Mutations in a minibinder against a CMP/dCMP-type deaminase domain

The binder covers a patch made of one face of a target helix, the loop that follows it, and a neighbouring pair of strands joined by a short turn. Leucines give the patch a hydrophobic centre, and charged side chains line its rim. The target is a CMP/dCMP-type deaminase domain-containing protein from Actinomycetes, and the sequence shown may be just one domain of it. All structures and binding effects described here are computed predictions, and none has been measured.

Target sequence: MTGVDLDALIDACRTALLASRHEHVQVAAAASTCSGGIYTGLQVRSVTCGHCSTCAEPVAIGAALGAGADDFDACVALRLGGTAEILSPCGACREVLRDHGFRRVIVAATDSGLITATPDELLPWS

Starting binder, 85 residues: GLREKSNRSRALIAQLSEEDREKQIGIITLTERAAWLMEYAEEKARQGMSEEERAFIEKNAKEYMEEMDRKMEELKKFLAERRNN

Co-folded model of the target and the binder:
């Protein structure tokens, strides 16, 4: 198996979100690399300028890049709620994921397992 | 414990109007995190909890309870002010 187990990626994302104390953070993301790295990021919200906020996925990517890693493989985002919810990336994040060569994006969990898509599958007409 | 504090927090949060919920997002978010931490702990207990997972859960539960005490006091004061208006 190349890269990080997807359940481990989700767990890393869950713990990053659970360890957060910032009152406005409700979303975390985790990015894995083919070499086995996992990098997490929390959304950055602006209470005075809503459109200035940053999604969690670019933050996780930035953490990996800052550490010198760029062999990206998988990404997941989770929203805080009573039960953790897997989020599909927004349109802007889909472009960022494609530009960085992500191979798989976790978009849902079912009884049969995790559902993944490539960034291209998430951006068929853009 | 954390469950008892979470239940008390939810009862206080239920007294907020929809207009006021954003003003108290901190206790609302913390209470949601507490619920998710408890679900995570139950899941890991079923799977066979590692020492690292146990330490993570215990540390965060303690910190959540301490912060919930502070934020519940703030929320009680907020609600008291709203009842006088």
């Amino acid at each position: 198996m190349t890269g990080v187990d997807l359940d481990a990626l989700i767990d890393a994302c869950r713990t990053a979100l659970l360890a957060s104390r910032h009152e406005h953070v409700q979303v975390a993301a985790a990015a894995s690399t083919c070499s086995g790295g996992i990098y997490t990021g929390l959304q950055v919200r602006s209470v005075t300028c809503g459109h200035c906020s940053t999604c969690a996925e670019p933050v996780a990517i930035g953490a990996a890049l800052g550490a010198g890693a760029d062999d990206f493989d998988a990404c997941v985002a989770l929203r805080l709620g009573g039960t953790a919810e897997i989020l599909s990336p927004c349109g802007a994040c889909r472009e960022v994921l494609r530009d960085h060569g992500f191979r798989r994006v976790i978009v849902a969990a079912t009884d049969s397992g995790l559902i993944t898509a490539t960034p291209d599958e998430l951006l068929p007409w853009s | 414990g954390l469950r008892e504090k979470s239940n008390r927090s939810r009862a206080l949060i239920a007294q907020l109007s929809e207009e006021d919920r954003e003003k108290q997002i901190g206790i609302i978010t913390l209470t949601e995190r507490a619920a998710w931490l408890m679900e995570y702990a139950e899941e890991k207990a079923r799977q066979g909890m590692s020492e690292e997972e146990r330490a993570f859960i215990e540390k965060n539960a303690k910190e959540y309870m301490e912060e919930m005490d502070r934020k519940m006091e703030e929320l009680k004061k907020f609600l008291a002010e709203r009842r006088n208006n």

The starting binder meets the target with its second and third helices. From the second, Trp36, Leu37 and Tyr40 gather around target Leu18, Arg33 hydrogen bonds to the backbone of target Leu17, Ser20 and Val25, and Glu43 and Lys44 form salt bridges with target Arg14 and Asp11, respectively. From the third, Phe56 rests against target Thr15 and Leu18, while binder Asn60, Glu63 and Tyr64 surround target Arg21. Every mutation is in the binder. Each design is made from and compared with the parent, meaning the best design up to that point.

Phe56Tyr greatly reduces predicted binding. The parent's phenylalanine lies against target Thr15 and Leu18, whereas the tyrosine variant cannot be placed reliably on the target. The only chemical addition is a hydroxyl, which may lack room or a hydrogen-bonding partner in this largely nonpolar spot. The starting design remains the parent.

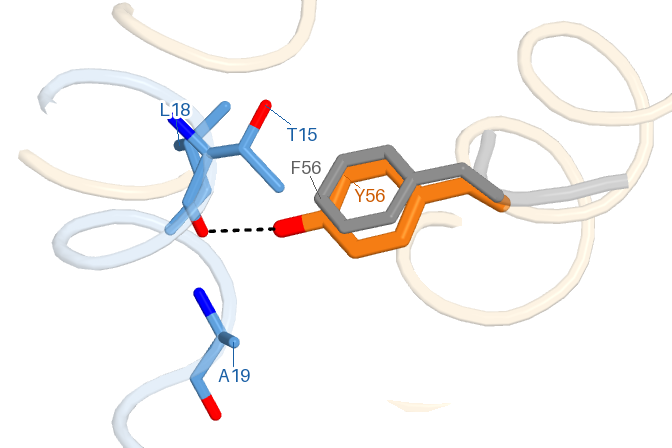
Phe56Tyr, with the old side chain in gray, the new one in orange, and target Thr15, Leu18 and Ala19 in blue. Each close-up shows one of several predicted models, with close polar atoms joined by dashes; only those that persist from model to model count as bonds in the text.

With Asn60Gln, predicted binding is essentially unchanged. The longer amide keeps the hydrogen bond to target Arg21 and also reaches target Ala19. Elsewhere, binder Tyr40 gains a hydrogen bond to target Asp11, while binder Ile25 and Thr29 lose their hold on target Glu23. The gains and losses may cancel, and Asn60 stays.

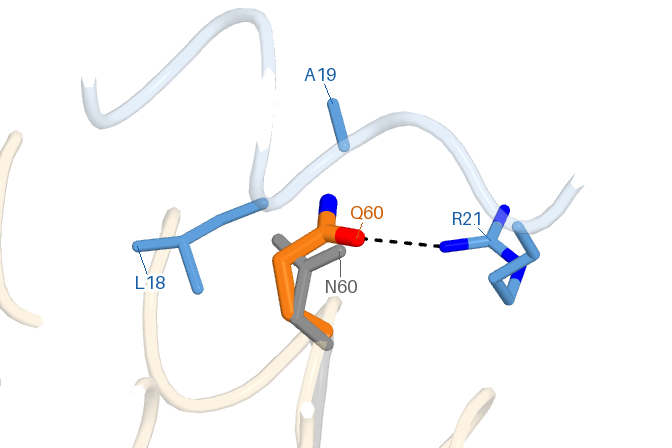
Asn60Gln beside target Leu18, Ala19 and Arg21.

Tyr64Phe makes little difference to the modelled interface. Removing the hydroxyl removes a hydrogen bond to the backbone of target Leu18, but the ring still leans on target Arg21. That bond seems to offer little net benefit, perhaps because its partners can bond to water instead. The mutation is not carried forward.

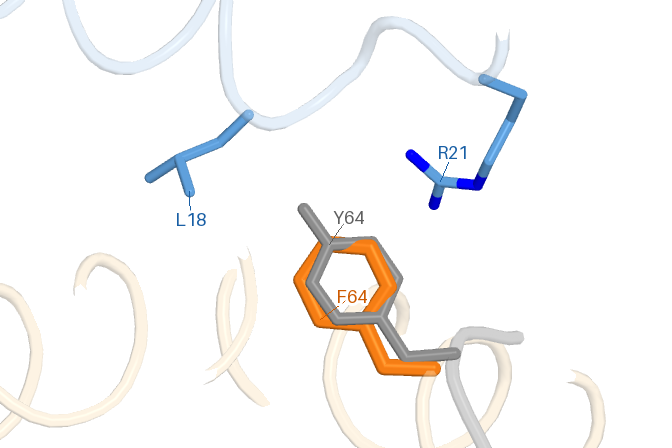
Tyr64Phe with target Leu18 and Arg21.

Glu32His/Asn60Ile leaves predicted binding about where it was. Histidine touches target Leu80 as the glutamate does, and isoleucine trades the hydrogen bond to target Arg21 for a nonpolar contact with target Ala19. The pair is tolerated, although the separate effects are unknown, and neither mutation is kept.

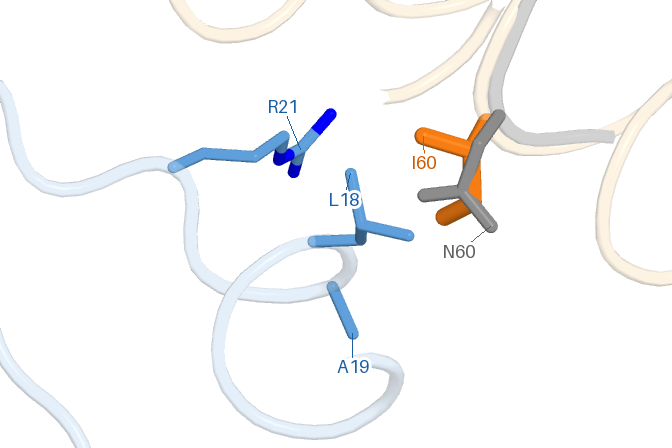
Asn60Ile near target Leu18, Ala19 and Arg21.

Ala35Leu has no appreciable effect on predicted binding. Alanine at this second-helix position only grazes target Gly82, in the turn between the strands, and leucine does no more. The added hydrophobic bulk apparently finds little to cover, and the parent keeps its alanine.

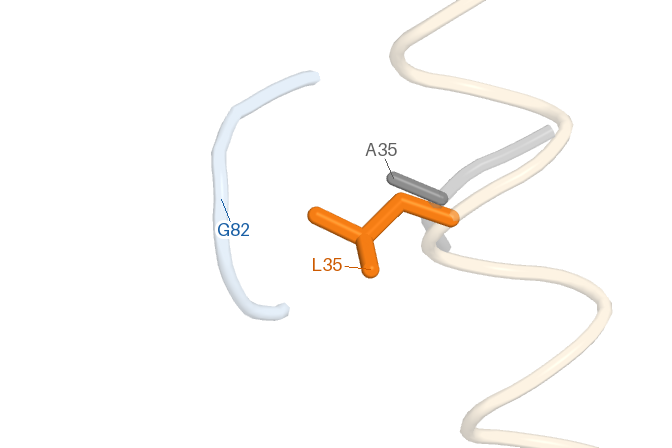
Ala35Leu next to target Gly82.

Trp36Asn/Asn60Phe is predicted to weaken binding. In the parent, the tryptophan spreads across target Arg14, Leu17, Leu18, Leu78, Leu80 and Ala84, and binder Asn60 hydrogen bonds to target Arg21. The variant's placement is too uncertain for its contacts to be read. A small polar amide would be a poor cover for the target's leucines, but the phenylalanine could also be responsible. Both mutations are dropped.

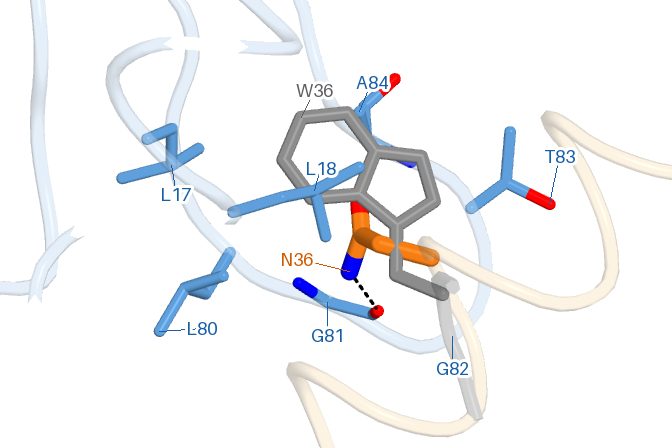
Trp36Asn among target Leu17, Leu18 and the stretch from Leu80 to Ala84.

For Glu63Ile, predicted binding stays level with the parent. Isoleucine still lies against target Arg21 but cannot form the glutamate's salt bridge, and binder Asn60 loses its hydrogen bond to the same arginine. Binder Trp36 gains one to the backbone of target Gly81. The polar links to target Arg21 appear dispensable, as often happens where water competes for them. Glu63 is retained.

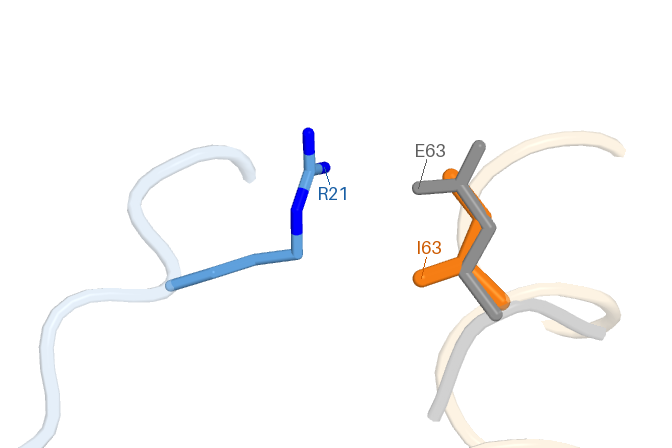
Glu63Ile alongside target Arg21.

Ile25Met/Trp36Val improves predicted binding. Isoleucine rests on target Glu23, whereas methionine only skims target Glu23 and Gln26. Valine keeps the tryptophan's contacts with target Arg14, Leu18 and Ala84, gives up target Leu17, Leu78 and Leu80, and adds target Thr83. A smaller hydrophobic side chain may let the helix settle more comfortably against the target's turn, although the gain cannot be assigned to either mutation alone. This design becomes the parent, carrying both.

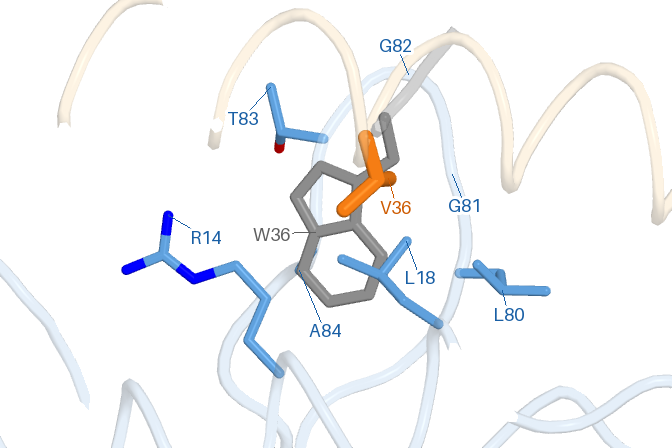
Trp36Val with target Arg14, Leu18 and the stretch from Leu80 to Ala84.

With Arg33Phe, the modelled interface deteriorates sharply. The arginine hydrogen bonds to the backbone of target Leu17, Ser20 and Val25 and to the side chain of target Ser20, and it also lies against target Leu80. No dependable binding arrangement emerges for the variant. Backbone carbonyls at the end of a helix are natural partners for a guanidinium group, and a phenyl ring cannot donate such bonds, so the mutation probably removes an anchor. Arg33 stays.

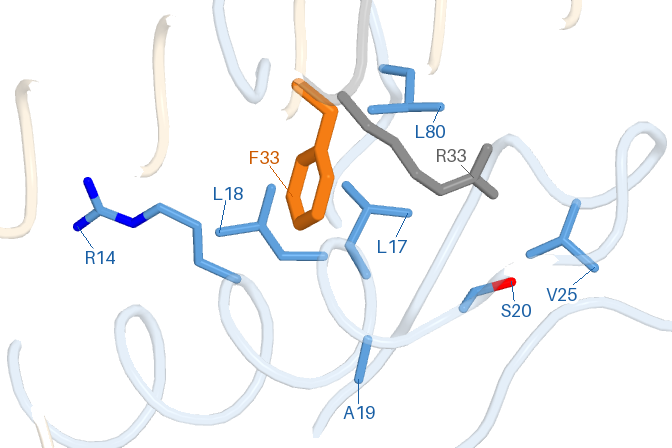
Arg33Phe, laid onto the parent's pose, with target residues including Leu17, Ser20, Val25 and Leu80.

Glu63Arg is predicted to bind about as well as the parent. The salt bridge to target Arg21 gives way to a close approach of like charges, but the new arginine hydrogen bonds to the backbone of target Leu18, Ala19 and Ser20. Binder Arg33 meanwhile loses its contacts with target Ser20, and binder Lys71 gains a salt bridge to target Glu23. This looks like an even exchange, and it is not adopted.

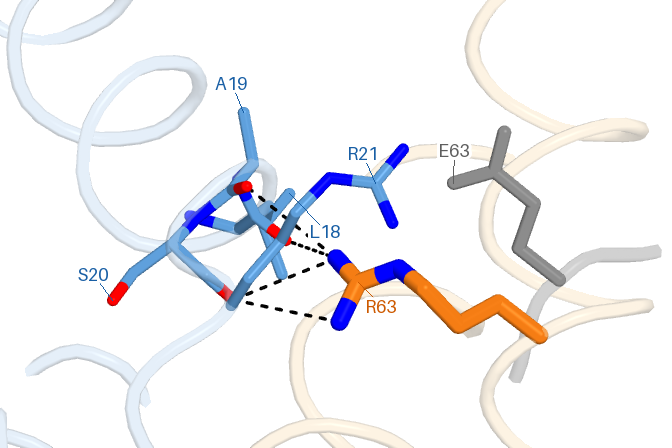
Glu63Arg beside target Leu18, Ala19, Ser20 and Arg21.

Leu37Phe is predicted to weaken binding severely. Both side chains touch target Leu18, but with phenylalanine, binder Arg33 loses a hydrogen bond to target Ser20 and binder Val36 loses contact with target Arg14. New contacts appear at target Ala19 and Arg21. These shifts do not fully explain so large a loss, though the bigger, rigid ring may crowd the centre of the interface. The leucine is kept.

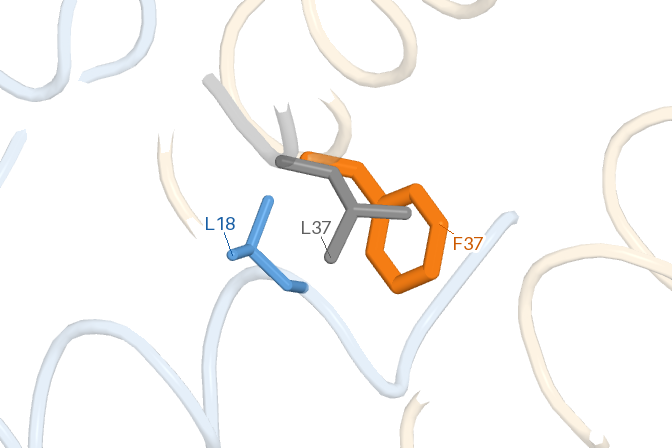
Leu37Phe against target Leu18.

Under Phe56Thr, predicted binding is much reduced. Threonine makes no lasting contact with the target, where phenylalanine covers target Thr15 and Leu18, and binder Tyr40 loses its contacts with those same residues. The phenyl ring may both cover the target helix and brace its neighbour. Taken with the tyrosine variant, this suggests that the position needs a large side chain without a polar tip. Phe56 remains.

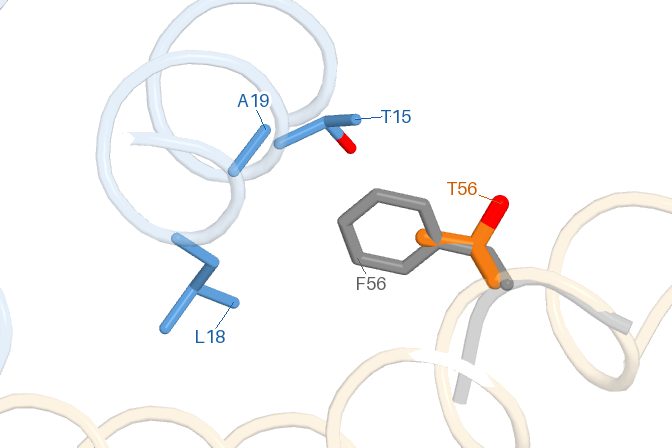
Phe56Thr near target Thr15, Leu18 and Ala19.

Thr29Arg is predicted to strengthen binding. In the parent, the short threonine only brushes target Glu23, Gln26 and Leu80. Arginine is long enough to lie against target Gln26 and Leu80, and its combination of an aliphatic stem and a polar end plausibly suits this mixed edge of the site. The design becomes the new parent.

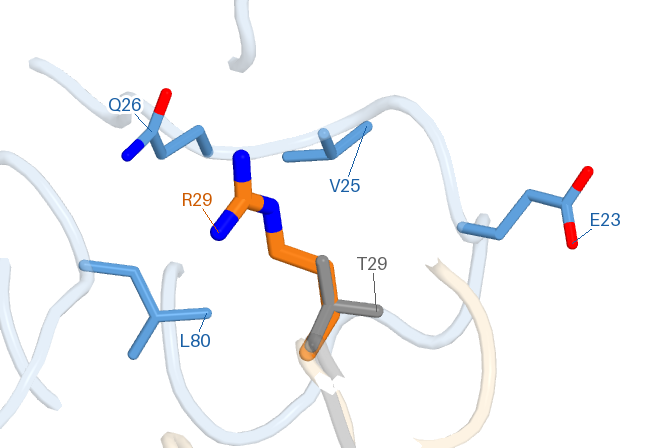
Thr29Arg with target Glu23, Val25, Gln26 and Leu80.

Glu43Trp reduces predicted binding. The glutamate forms a salt bridge with target Arg14, although it also sits near the like charge of target Asp11. Tryptophan finds no stable contact, and binder Tyr40 slips off target Leu18. The salt bridge seems to be worth more than relief from the nearby repulsion, and Glu43 stays.

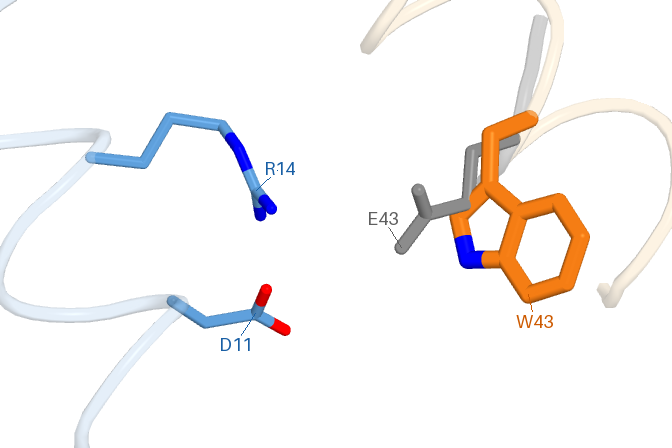
Glu43Trp near target Asp11 and Arg14.

The mutation Glu32Leu makes the modelled interface deteriorate. Leucine touches target Leu80 and Gly81 just as glutamate does, so the direct contacts do not explain the result. Binder Arg33 loses its hydrogen bond to the backbone of target Leu17, while binder Arg29 gains one to the backbone of target Glu23. A disturbance of binder Arg33 is one possible cause. The mutation is discarded.

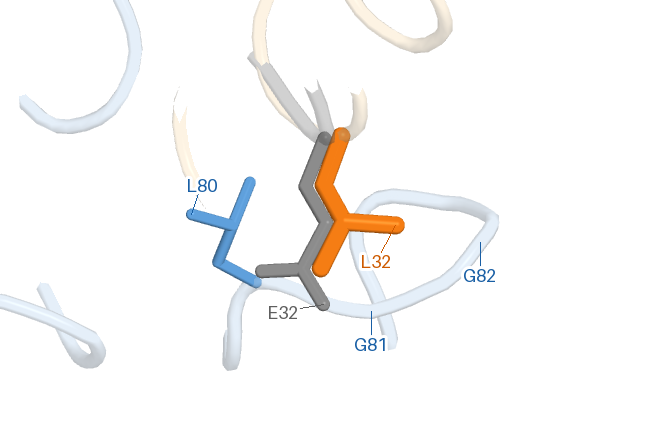
Glu32Leu beside target Leu80, Gly81 and Gly82.

With Lys44Arg, predicted binding is reduced. Either side chain forms a salt bridge with target Asp11, and no other contact changes, which leaves the loss unexplained. Preserving the charge is evidently not enough here, and the parent keeps its lysine.

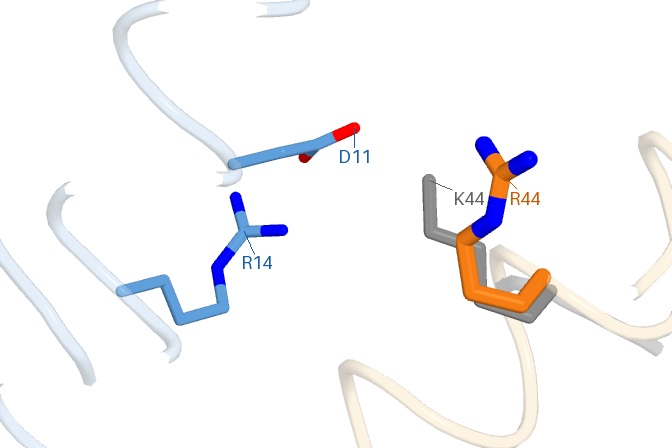
Lys44Arg with target Asp11 and Arg14.

Val36Leu improves the modelled interface. Leucine gives up the valine's contact with target Arg14, keeps target Leu18, Thr83 and Ala84, and reaches target Leu17 and Leu80. A backbone-to-backbone hydrogen bond forms with target Gly82, and binder Ala35 now rests on that glycine too. Leucine appears to recover part of the hydrophobic surface that tryptophan covered while still allowing a close approach to the turn. Because it is the only mutation, the gain belongs to position 36, and this design becomes the parent.

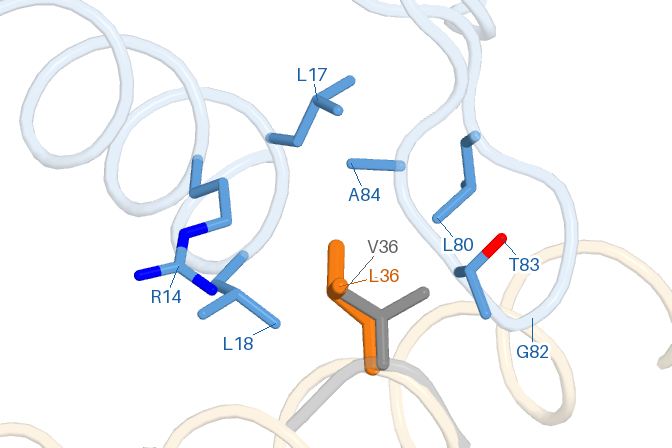
Val36Leu among target Arg14, Leu17, Leu18, Leu80, Gly82, Thr83 and Ala84.

Ala14Ser leaves predicted binding essentially unchanged. The position is in the binder's first helix, where neither alanine nor serine has a persistent contact with the target. The added hydroxyl presumably has nothing to offer the interface, and the mutation is not kept.

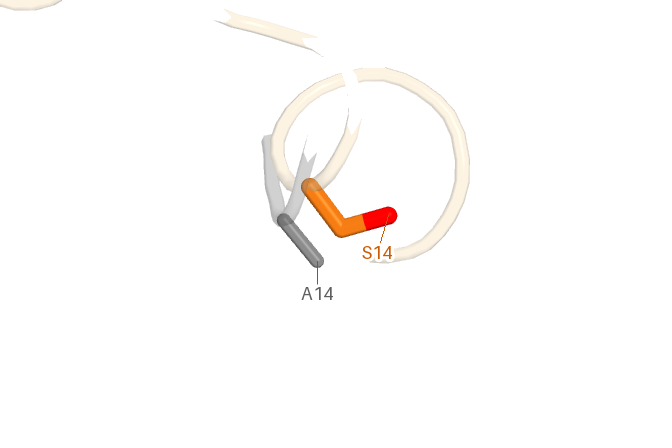
Ala14Ser, with no target residue close enough to be drawn.

Lys71Gln has little effect on predicted binding. Neither side chain at this third-helix position engages the target consistently, and a new contact between binder Arg29 and target Glu23 brings no evident benefit. The parent stands.

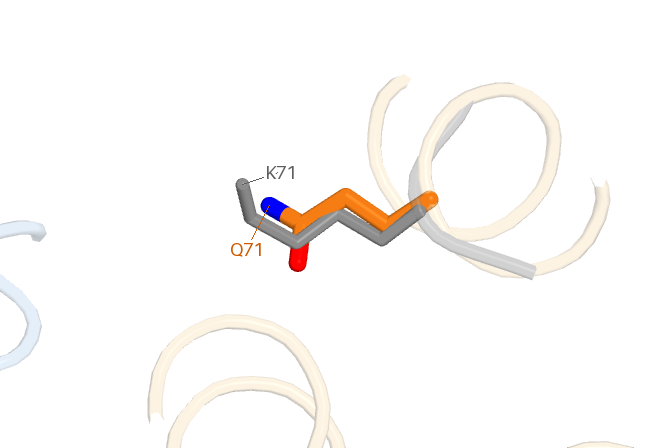
Lys71Gln, with no target residue near enough to appear.

The best design overall is the one produced by Val36Leu. It differs from the start by Ile25Met/Thr29Arg/Trp36Leu, its predicted binding is greatly improved over the starting design, and its interface is modelled with confidence.

Final binder sequence: GLREKSNRSRALIAQLSEEDREKQMGIIRLTERAALLMEYAEEKARQGMSEEERAFIEKNAKEYMEEMDRKMEELKKFLAERRNN

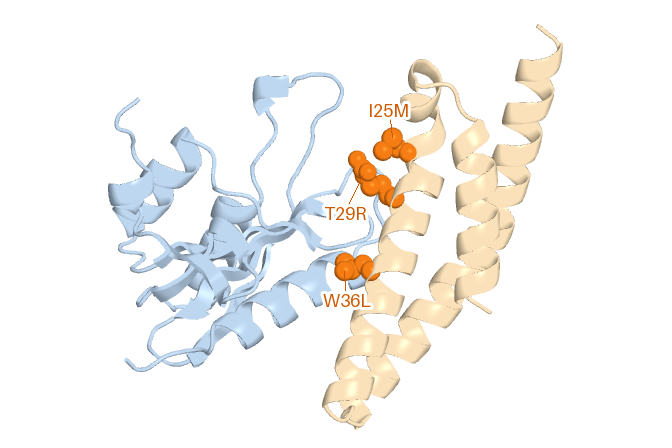
The whole final complex, with the target in pale blue, the binder in pale orange, and the side chains that differ from the start as orange spheres.

The predictions favor a binder that fits closely sized hydrophobic side chains around target Leu18. Binder Leu36 spans the target's helix and strands, and does better than valine. Binder Leu37 and Phe56 complete the cluster, together with Tyr40, whose role is inferred from its contacts alone. Beside them, the models favor arginine at binder position 33, donating hydrogen bonds where the target helix runs into its loop, and arginine at position 29, which in the final model lies against target Gln26 and hydrogen bonds to it. At the charged rim they favor binder Glu43 opposite target Arg14 and binder Lys44 opposite target Asp11.

Binder positions 60, 63 and 64, around target Arg21, are more forgiving, as are positions 14, 35 and 71 for the substitutions tried, and the contribution of Met25 is unresolved. The predictions argue against an aromatic ring in place of binder Arg33, Leu37 or Glu43, a hydroxyl-bearing replacement for Phe56, leucine at position 32 and arginine at position 44. A small polar residue at position 36 is also suspect, though it is tested only as part of a pair.